The target was ribosome-binding factor A from Candidatus Amoebophilus.

Target sequence: MNDSVKKMQKSSIILRNLREIFLHELANSFGNILVTVTSLYICDKTRVVKVYVSFMPSQNGPRMIKELEKHKSKIRGLLGKRLANKLRSIPELKFHLDNSIERAYHIEKLLNGFEVSLTKASISV

Starting binder sequence: DLKKQKKSVKEFIKIVKEFDDGDKEIKKDLIKFGRNFQLVLDQLEALEKLDEDSDDDDSLYEKFSNPEQLFQFVQYMNKLLKIVRKKKKKKK

In silico complex, binder last:
């Protein structure tokens, strides 16, 4: 009946523990770049968790995703240690770039470049 | 100061959520930006607390608290906030 509730609870547990792993165990693993887990999505059919991350500083996001993927087995192992009693199996992780900071920059540029505001830009025909 | 910045980000998100007349995609993106910045500030606060409990000379907070990047986030947030407040004021 409440498969969406179970999925949300699983997502919350995984999200919290991933954030703790990056804070406590991987803080020094990526040089001077802070890695922030912003959200995740569980793909039930493939048993993959899509993990969205942002970087500070945000330059070289695609390169940093490749660096993060090199640590995938370690991250999954650490997650397994934390969640052995709560999950039957630890899902595969796929890391994706969260571009929300770049999108906010783009919105700021649009608003400065046009008198079009946060109100209904070009929605009416 | 992290506390001041966290308060500012919370206010930014509140004002954006209350803005009824904006493009839904722009509103969604601004909320996501605010939440992302909030998470960054929470992480930095956690690292600051870890440094206080450690005898280690290497400060993780100082390593990751890039003042120039944080200042840019605050500037973007403040510019966007002025625009949103301006539109709310014109509705009256």
């Amino acid at each position: 009946m409440n498969d969406s509730v179970k999925k949300m609870q699983k997502s919350s547990i995984i999200l919290r523990n991933l954030r703790e792993i990056f804070l406590h165990e991987l803080a020094n693993s990526f040089g001077n770049i802070l890695v922030t887990v912003t959200s995740l999505y569980i793909c039930d059919k493939t048993r993959v968790v899509k993990v969205y991350v942002s970087f500070m500083p945000s330059q070289n996001g695609p390169r940093m995703i490749k660096e993060l993927e090199k640590h995938k087995s370690k991250i999954r192992g650490l997650l397994g240690k934390r969640l052995a009693n709560k999950l039957r199996s630890i899902p595969e992780l796929k890391f994706h770039l969260d571009n929300s900071i770049e999108r906010a920059y783009h919105i700021e540029k649009l608003l400065n470049g046009f008198e079009v505001s946060l109100t209904k830009a070009s929605i009416s025909v | 100061d992290l506390k001041k910045q966290k308060k500012s980000v919370k206010e930014f998100i509140k004002i954006v959520k209350e803005f009824d007349d904006g493009d839904k995609e722009i509103k969604k993106d601004l909320i996501k930006f605010g939440r992302n910045f909030q998470l960054v500030l929470d992480q930095l606060e956690a690292l600051e607390k870890l440094d206080e409990d450690s005898d280690d000379d290497d400060s993780l907070y100082e390593k990751f608290s890039n003042p120039e990047q944080l200042f840019q986030f605050v500037q973007y947030m403040n510019k966007l906030l002025k625009i949103v407040r301006k539109k709310k004021k014109k509705k009256k």

Every structure and every shift in binding described here was computed, and none was measured.

## Variant 1: positions 33 and 39

We begin with Phe33→Asn and Leu39→Arg, in the binder's second helix. Phe33 had rested on the target's Ile101 and Ala104, and Leu39 on its Arg19 and Thr38.

The variant ranked far below the start, which remained the running best, and it could not be placed reliably on the target. Asparagine probably suited the greasy patch poorly, and arginine may have been repelled by the target's Arg19.

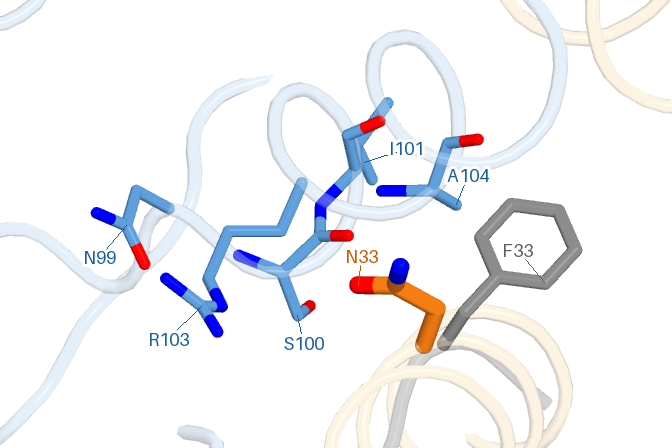
Phe33→Asn overlaid on the earlier pose, with the old side chain gray, the new one orange, and target residues including Ile101 and Ala104 blue. These views use one predicted model apiece and draw its polar contacts as dashes; the description keeps to bonds found in a majority of the models.

## Variant 2: positions 29, 36 and 64

Next came Asp29→Tyr, Asn36→Gln and Phe64→Glu. Asp29 had formed a salt bridge with the target's Arg103, and Asn36 had hydrogen-bonded to its Ser54 and Ser100. Phe64, in the third helix, had lain against target residues Ala27, Asn32, Ile33 and Leu34.

Binding was predicted to be far weaker, and no trustworthy complex emerged. Putting a charge where an aromatic ring had nestled was one plausible cause.

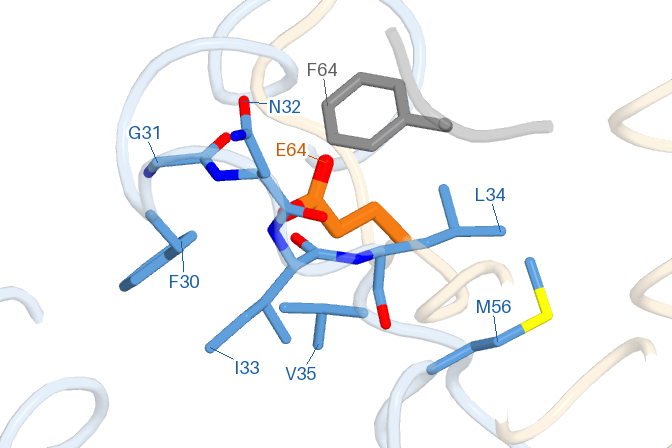
Phe64→Glu overlaid on the earlier pose, beside the target's Asn32, Ile33 and Leu34.

## Variant 3: positions 29 and 69

Asp29→Met replaced that same salt-bridging residue, which also touched the target's Ile107. With it came Gln69→Leu in the fourth helix, where glutamine had grazed the target's Met56 and Pro57.

This pair ranked about level with the running best and was not kept. Met29 held on to the target's Ile107 but lost Arg103, while Leu69 settled against its Met56 and Pro57. Added packing may have offset the lost bridge, or neither mattered much.

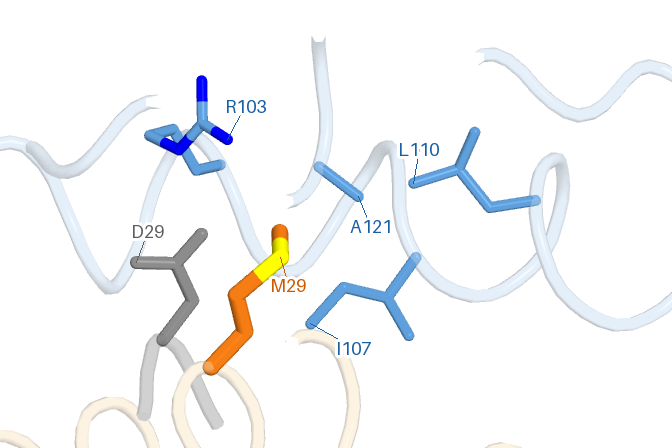
Asp29→Met with the target's Arg103 and Ile107.

## Variant 4: positions 35, 36 and 66

Now consider Arg35→Asn, Asn36→His and, in a loop, Asn66→Gln. Only Asn36 had engaged the target steadily, through its bonds to Ser54 and Ser100.

The variant ranked higher and became the running best. His36 preserved those bonds and also pressed against the target's Thr38 and Ile101. A ring able to pack and hydrogen-bond at once was the likeliest explanation, although that change was never tested alone.

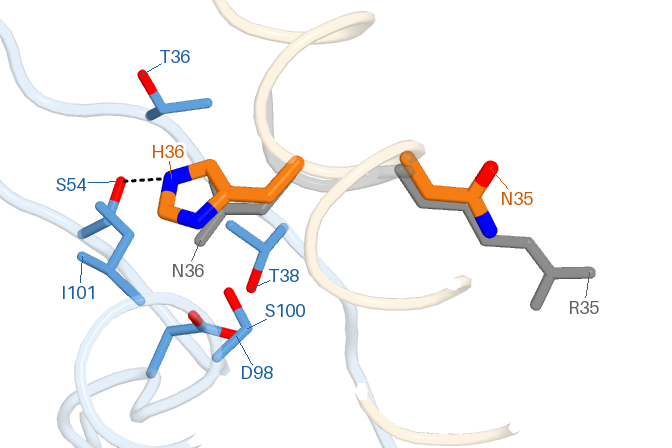
Asn36→His and Arg35→Asn with the target's Thr38, Ser54, Ser100 and Ile101.

## Variant 5: positions 40, 80 and 83

Val40→Ser, Leu80→Arg and Ile83→Asn followed. Val40 had touched the target's Met56, while Leu80 and Ile83, in the fourth helix, had met its Glu108 and Leu111 respectively.

Together they were predicted to destabilize the complex greatly, leaving its geometry uncertain. Arginine near a glutamate might sound attractive, but any benefit was probably outweighed by the loss of nonpolar packing.

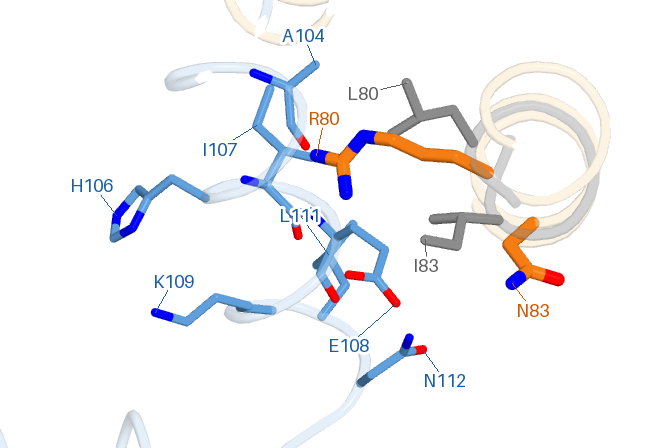
Ile83→Asn and Leu80→Arg overlaid on the earlier pose, near the target's Glu108 and Leu111.

## Variant 6: positions 33, 50 and 63

Here the changes were Phe33→Val, Leu50→Tyr and Lys63→Thr. Phe33 had covered the target's Ile101 and Ala104, and Leu50 its Leu23 and His24. Lys63 had hydrogen-bonded to the target's Asn28 and Gly31 backbone, and leaned on its Asn32.

The result ranked far lower. Val33 reached only the target's Ala104, Tyr50 found no stable partner, and Thr63 kept the packing without the hydrogen bonds. Valine and threonine were presumably too short to span those gaps.

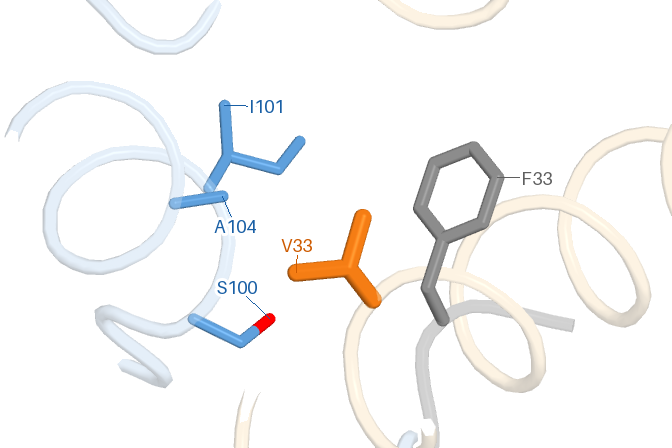
Phe33→Val with the target's Ser100, Ile101 and Ala104.

## Variant 7: positions 43 and 59

Gln43→Glu was paired with Ser59→Phe, at a loop position with no lasting target contact. Gln43, in the second helix, had sat against the target's Leu34 and Thr36, hydrogen-bonding to Thr36 and the Val35 backbone.

This variant was predicted to bind far more weakly and had no dependable placement. Glutamate has glutamine's shape, but it is charged and its side chain cannot donate a hydrogen bond, which this target strand may have required.

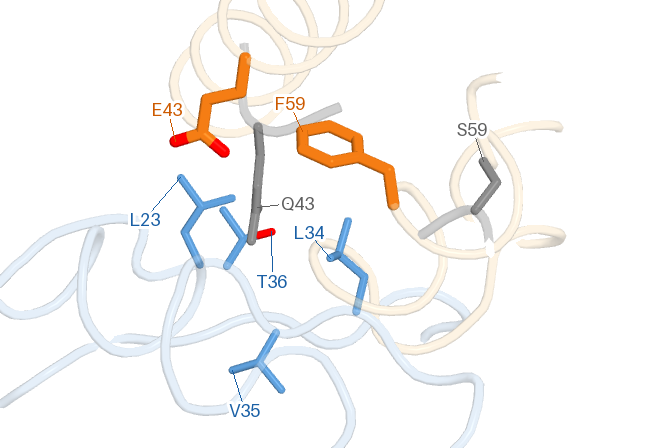
Gln43→Glu and Ser59→Phe overlaid on the earlier pose, with the target's Leu34, Val35 and Thr36.

## Variant 8: positions 39, 40 and 73

What about Leu39→Tyr, Val40→Ile and Phe73→Ile? Leu39 had contacted the target's Arg19 and Thr38, Val40 its Met56, and Phe73 its Ile101.

The combination ranked far below the running best, with no clear docking arrangement. All three positions stayed largely hydrophobic, which suggested that size and shape mattered too.

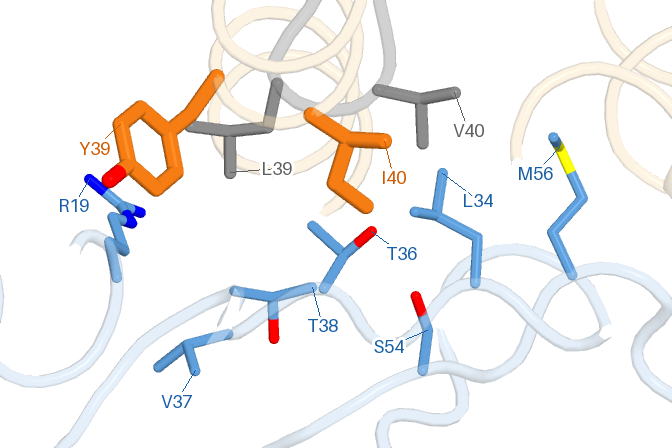
Leu39→Tyr and Val40→Ile overlaid on the earlier pose, near the target's Arg19, Thr38 and Met56.

## Variant 9: positions 30, 43 and 44

Then came Leu30→Ala, Gln43→Met and Leu44→Met. The leucines had only brushed the target's Ile107 and Leu34 respectively, whereas Gln43 had bonded to its Val35 and Thr36.

Predicted binding weakened sharply, and the binder's position became doubtful. Methionine could not reproduce the amide's hydrogen bonds, a likely cost, though replacing the leucines might also have disturbed the binder's own core.

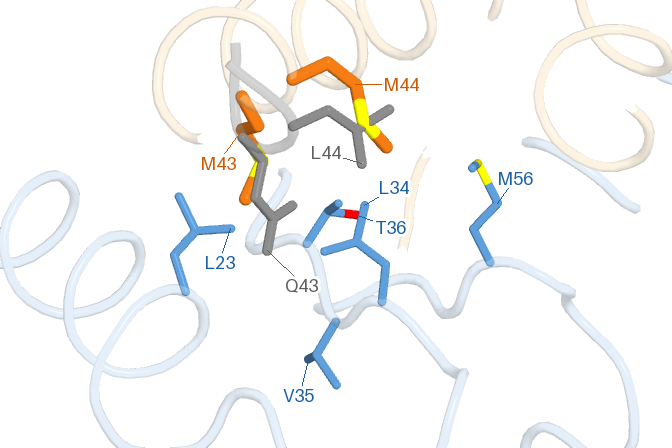
Gln43→Met and Leu44→Met with the target's Leu34, Val35 and Thr36.

## Variant 10: positions 39, 69 and 90

This variant carried Leu39→Ala, Gln69→His and Lys90→Arg. Leu39 had lain on the target's Arg19 and Thr38, and Gln69 on its Met56. Lys90 had no regular partner there.

The changes were predicted to stabilize the complex, and all entered the running best. His69 stayed on the target's Met56 and added a hydrogen bond to its Asn32 backbone, while binder Glu68 picked up the target's Pro57. Ala39 made only glancing contact, and Arg90 nothing steady. The gains around His69 may have outweighed the packing lost with leucine.

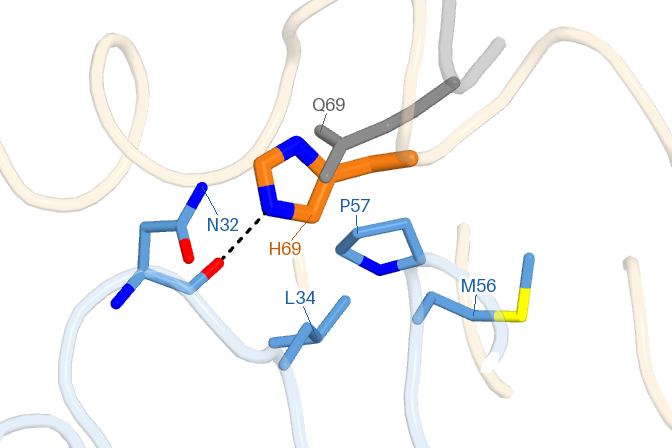
Gln69→His with the target's Asn32, Met56 and Pro57.

## Variant 11: positions 50, 73 and 83

Take Leu50→Lys, Phe73→Glu and Ile83→Leu. Leu50 had met the target's Leu23 and His24, Phe73 its Met56 and Ile101, and Ile83 its Glu108 and Leu111.

This set ranked much lower. Lys50 traded its packing for a bond to the target's Leu23 backbone, and Glu73 lost the target's Ile101, though Leu83 added its Asn112. Binder His36 also lost its bonds to target Asp98 and Ser100. Charges on hydrophobic patches probably unsettled the wider interface.

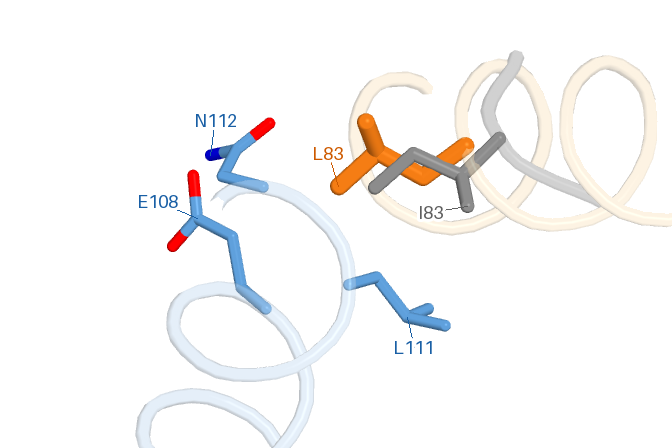
Ile83→Leu with the target's Glu108, Leu111 and Asn112.

## Variant 12: positions 64, 73 and 83

Ile83→Leu returned, now with Phe64→Lys and Phe73→Leu. Ile83 had faced the target's Glu108 and Leu111, Phe64 its Ala27 and Asn32 through Leu34, and Phe73 its Met56 and Ile101.

A large destabilization was predicted, without a credible bound structure. Losing the broad faces of both aromatic rings seemed the likeliest reason, but the individual effects could not be separated.

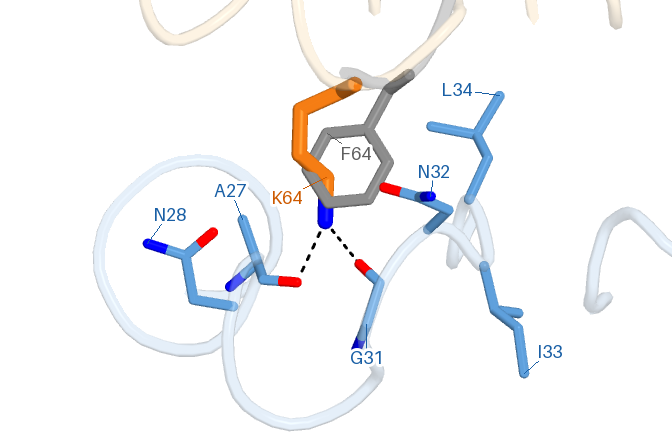
Phe64→Lys with the target's Ala27, Asn32, Ile33 and Leu34.

## Variant 13: positions 43, 63 and 79

Gln43→Tyr, Lys63→Tyr and Lys79→Arg came together. Gln43 had bonded to the target's Val35 and Thr36, and Lys63 to its Asn28 and Gly31, while Lys79 had rested against its Glu108.

The variant ranked far lower, and its contacts could not be read with confidence. Rigid, bulky tyrosines probably could not reproduce the hydrogen bonds of slender, flexible side chains.

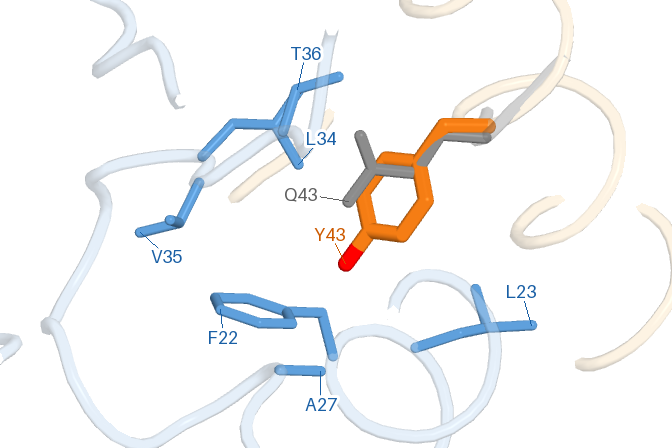
Gln43→Tyr overlaid on the earlier pose, beside the target's Leu34, Val35 and Thr36.

## Variant 14: positions 36 and 87

The next pair was His36→Gln and Lys87→Trp. His36 had hydrogen-bonded to the target's Ser54, Asp98 and Ser100 and packed against its Thr38, Ser54 and Ile101. Lys87 had skimmed the target's Leu111.

This design was predicted to bind much more weakly. Gln36 bonded to the target's Ser54 and Ile101 backbone, but no longer to Asp98 or Ser100. Trp87 hardly engaged the target, so the loss of histidine's network was the more plausible cause.

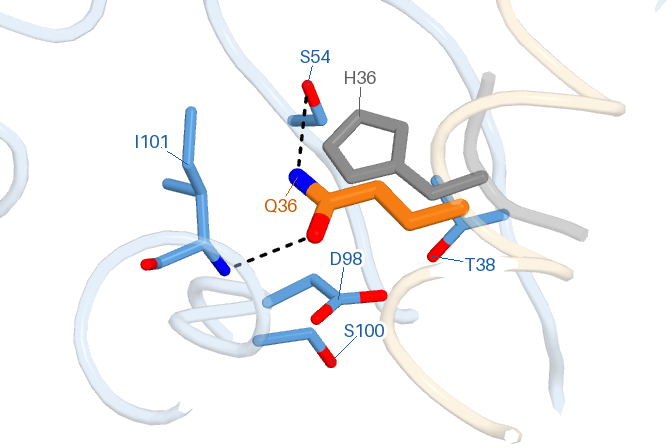
His36→Gln with the target's Ser54, Asp98, Ser100 and Ile101.

## Variant 15: positions 39 and 47

Ala39→Ile and Leu47→Met both fell in the second helix. Ala39 had scarcely reached the target's Arg19, Thr36 and Val37, and Leu47 had sat on its Leu23.

Tighter binding was predicted, making this the running best. Ile39 restored packing on the target's Arg19 and Thr38, and Met47 stayed on its Leu23. Elsewhere, binder Leu60 met target Ala27, and binder Arg90 formed a salt bridge with target Glu115. Refilling the space left by alanine plausibly helped, though methionine may have contributed.

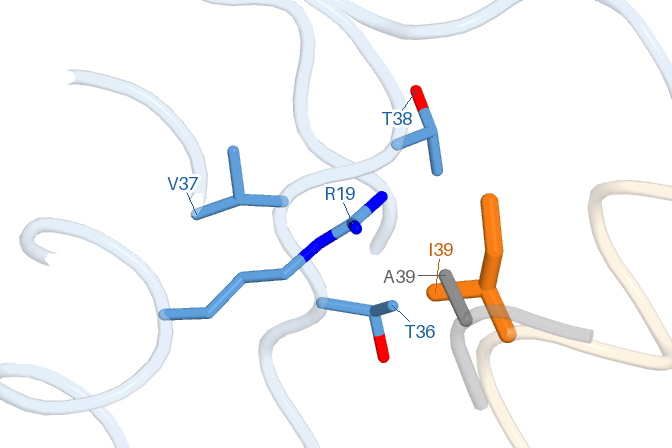
Ala39→Ile with the target's Arg19, Thr36, Val37 and Thr38.

## Variant 16: positions 43, 68 and 80

Gln43→Arg was combined with Glu68→Tyr and Leu80→Val. Gln43 had retained its bonds to the target's Val35 and Thr36. Glu68 had bonded to the target's Asn32 and touched its Pro57, and Leu80 had contacted its Glu108.

The variant ranked far lower and lacked a convincing binding mode. Arginine can donate hydrogen bonds, but its length and charge may have been a poor match for glutamine's site.

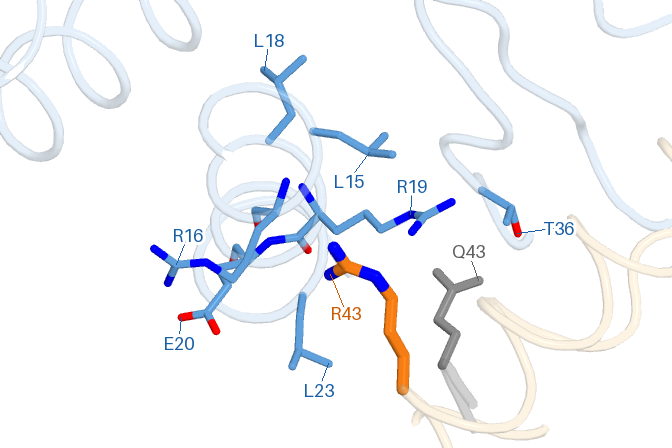
Gln43→Arg overlaid on the earlier pose, near the target's Arg19, Leu23 and Thr36.

## Variant 17: positions 30, 64 and 83

Leu30→Met, Phe64→Gln and Ile83→Tyr altered three different helices. Leu30 had touched the target's Ile107, Phe64 its Ala27 and Asn32 through Leu34, and Ile83 its Glu108, Leu111 and Asn112.

These changes were predicted to destabilize the complex severely, and no reliable structure resulted. Removing the Phe64 ring was again a reasonable suspect, as was crowding by Tyr83.

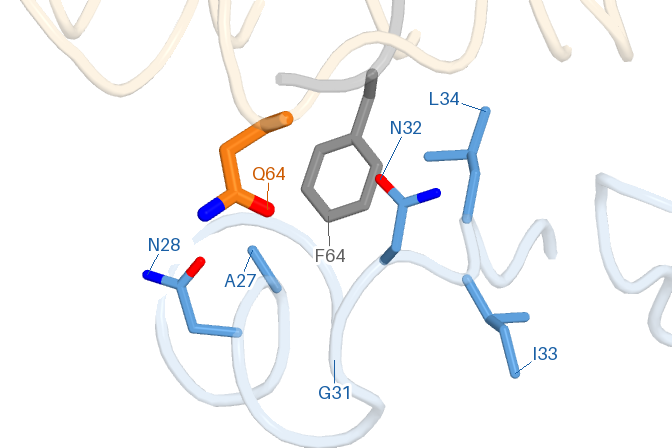
Phe64→Gln overlaid on the earlier pose, beside the target's Ala27, Asn32, Ile33 and Leu34.

## What the predictions favored

The overall best was variant 15, which ranked far higher than the start. It carried Arg35→Asn, Asn36→His, Leu39→Ile (by way of alanine), Leu47→Met, Asn66→Gln, Gln69→His and Lys90→Arg.

Final binder sequence: DLKKQKKSVKEFIKIVKEFDDGDKEIKKDLIKFGNHFQIVLDQLEAMEKLDEDSDDDDSLYEKFSQPEHLFQFVQYMNKLLKIVRKKKKRKK

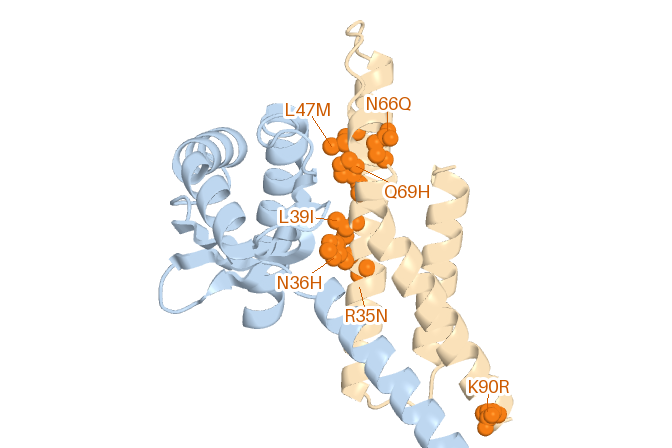
The whole final complex, with the target pale blue, the binder pale orange, and side chains that differ from the start as orange spheres.

So what did this target want? Changes always came in groups, so each lesson is an inference. The predictions favored well-fitted hydrogen bonding from the binder's second helix: glutamine at 43 for the target's Val35 and Thr36, and histidine at 36 for its Ser54, Asp98 and Ser100. Lysine at 63 and histidine at 69 added bonds to the target's loop from Asn28 to Asn32.

Around these, the predictions favored hydrophobic packing. That meant phenylalanine at binder positions 33 and 73 against the target's Ile101, and at 64 against its Ile33 and Leu34. It also meant medium-sized nonpolar side chains at binder positions 39, 40, 47, 50, 80 and 83, although alanine was tolerated at 39. The salt bridge from binder Asp29 appeared dispensable.

The predictions argued against putting charged or polar groups on those packing sites, or tyrosine where a smaller aliphatic residue fitted. Above all, they favored leaving the binder's Gln43, Phe33, Phe64 and Phe73 in place, since every variant that replaced one of them ranked far lower.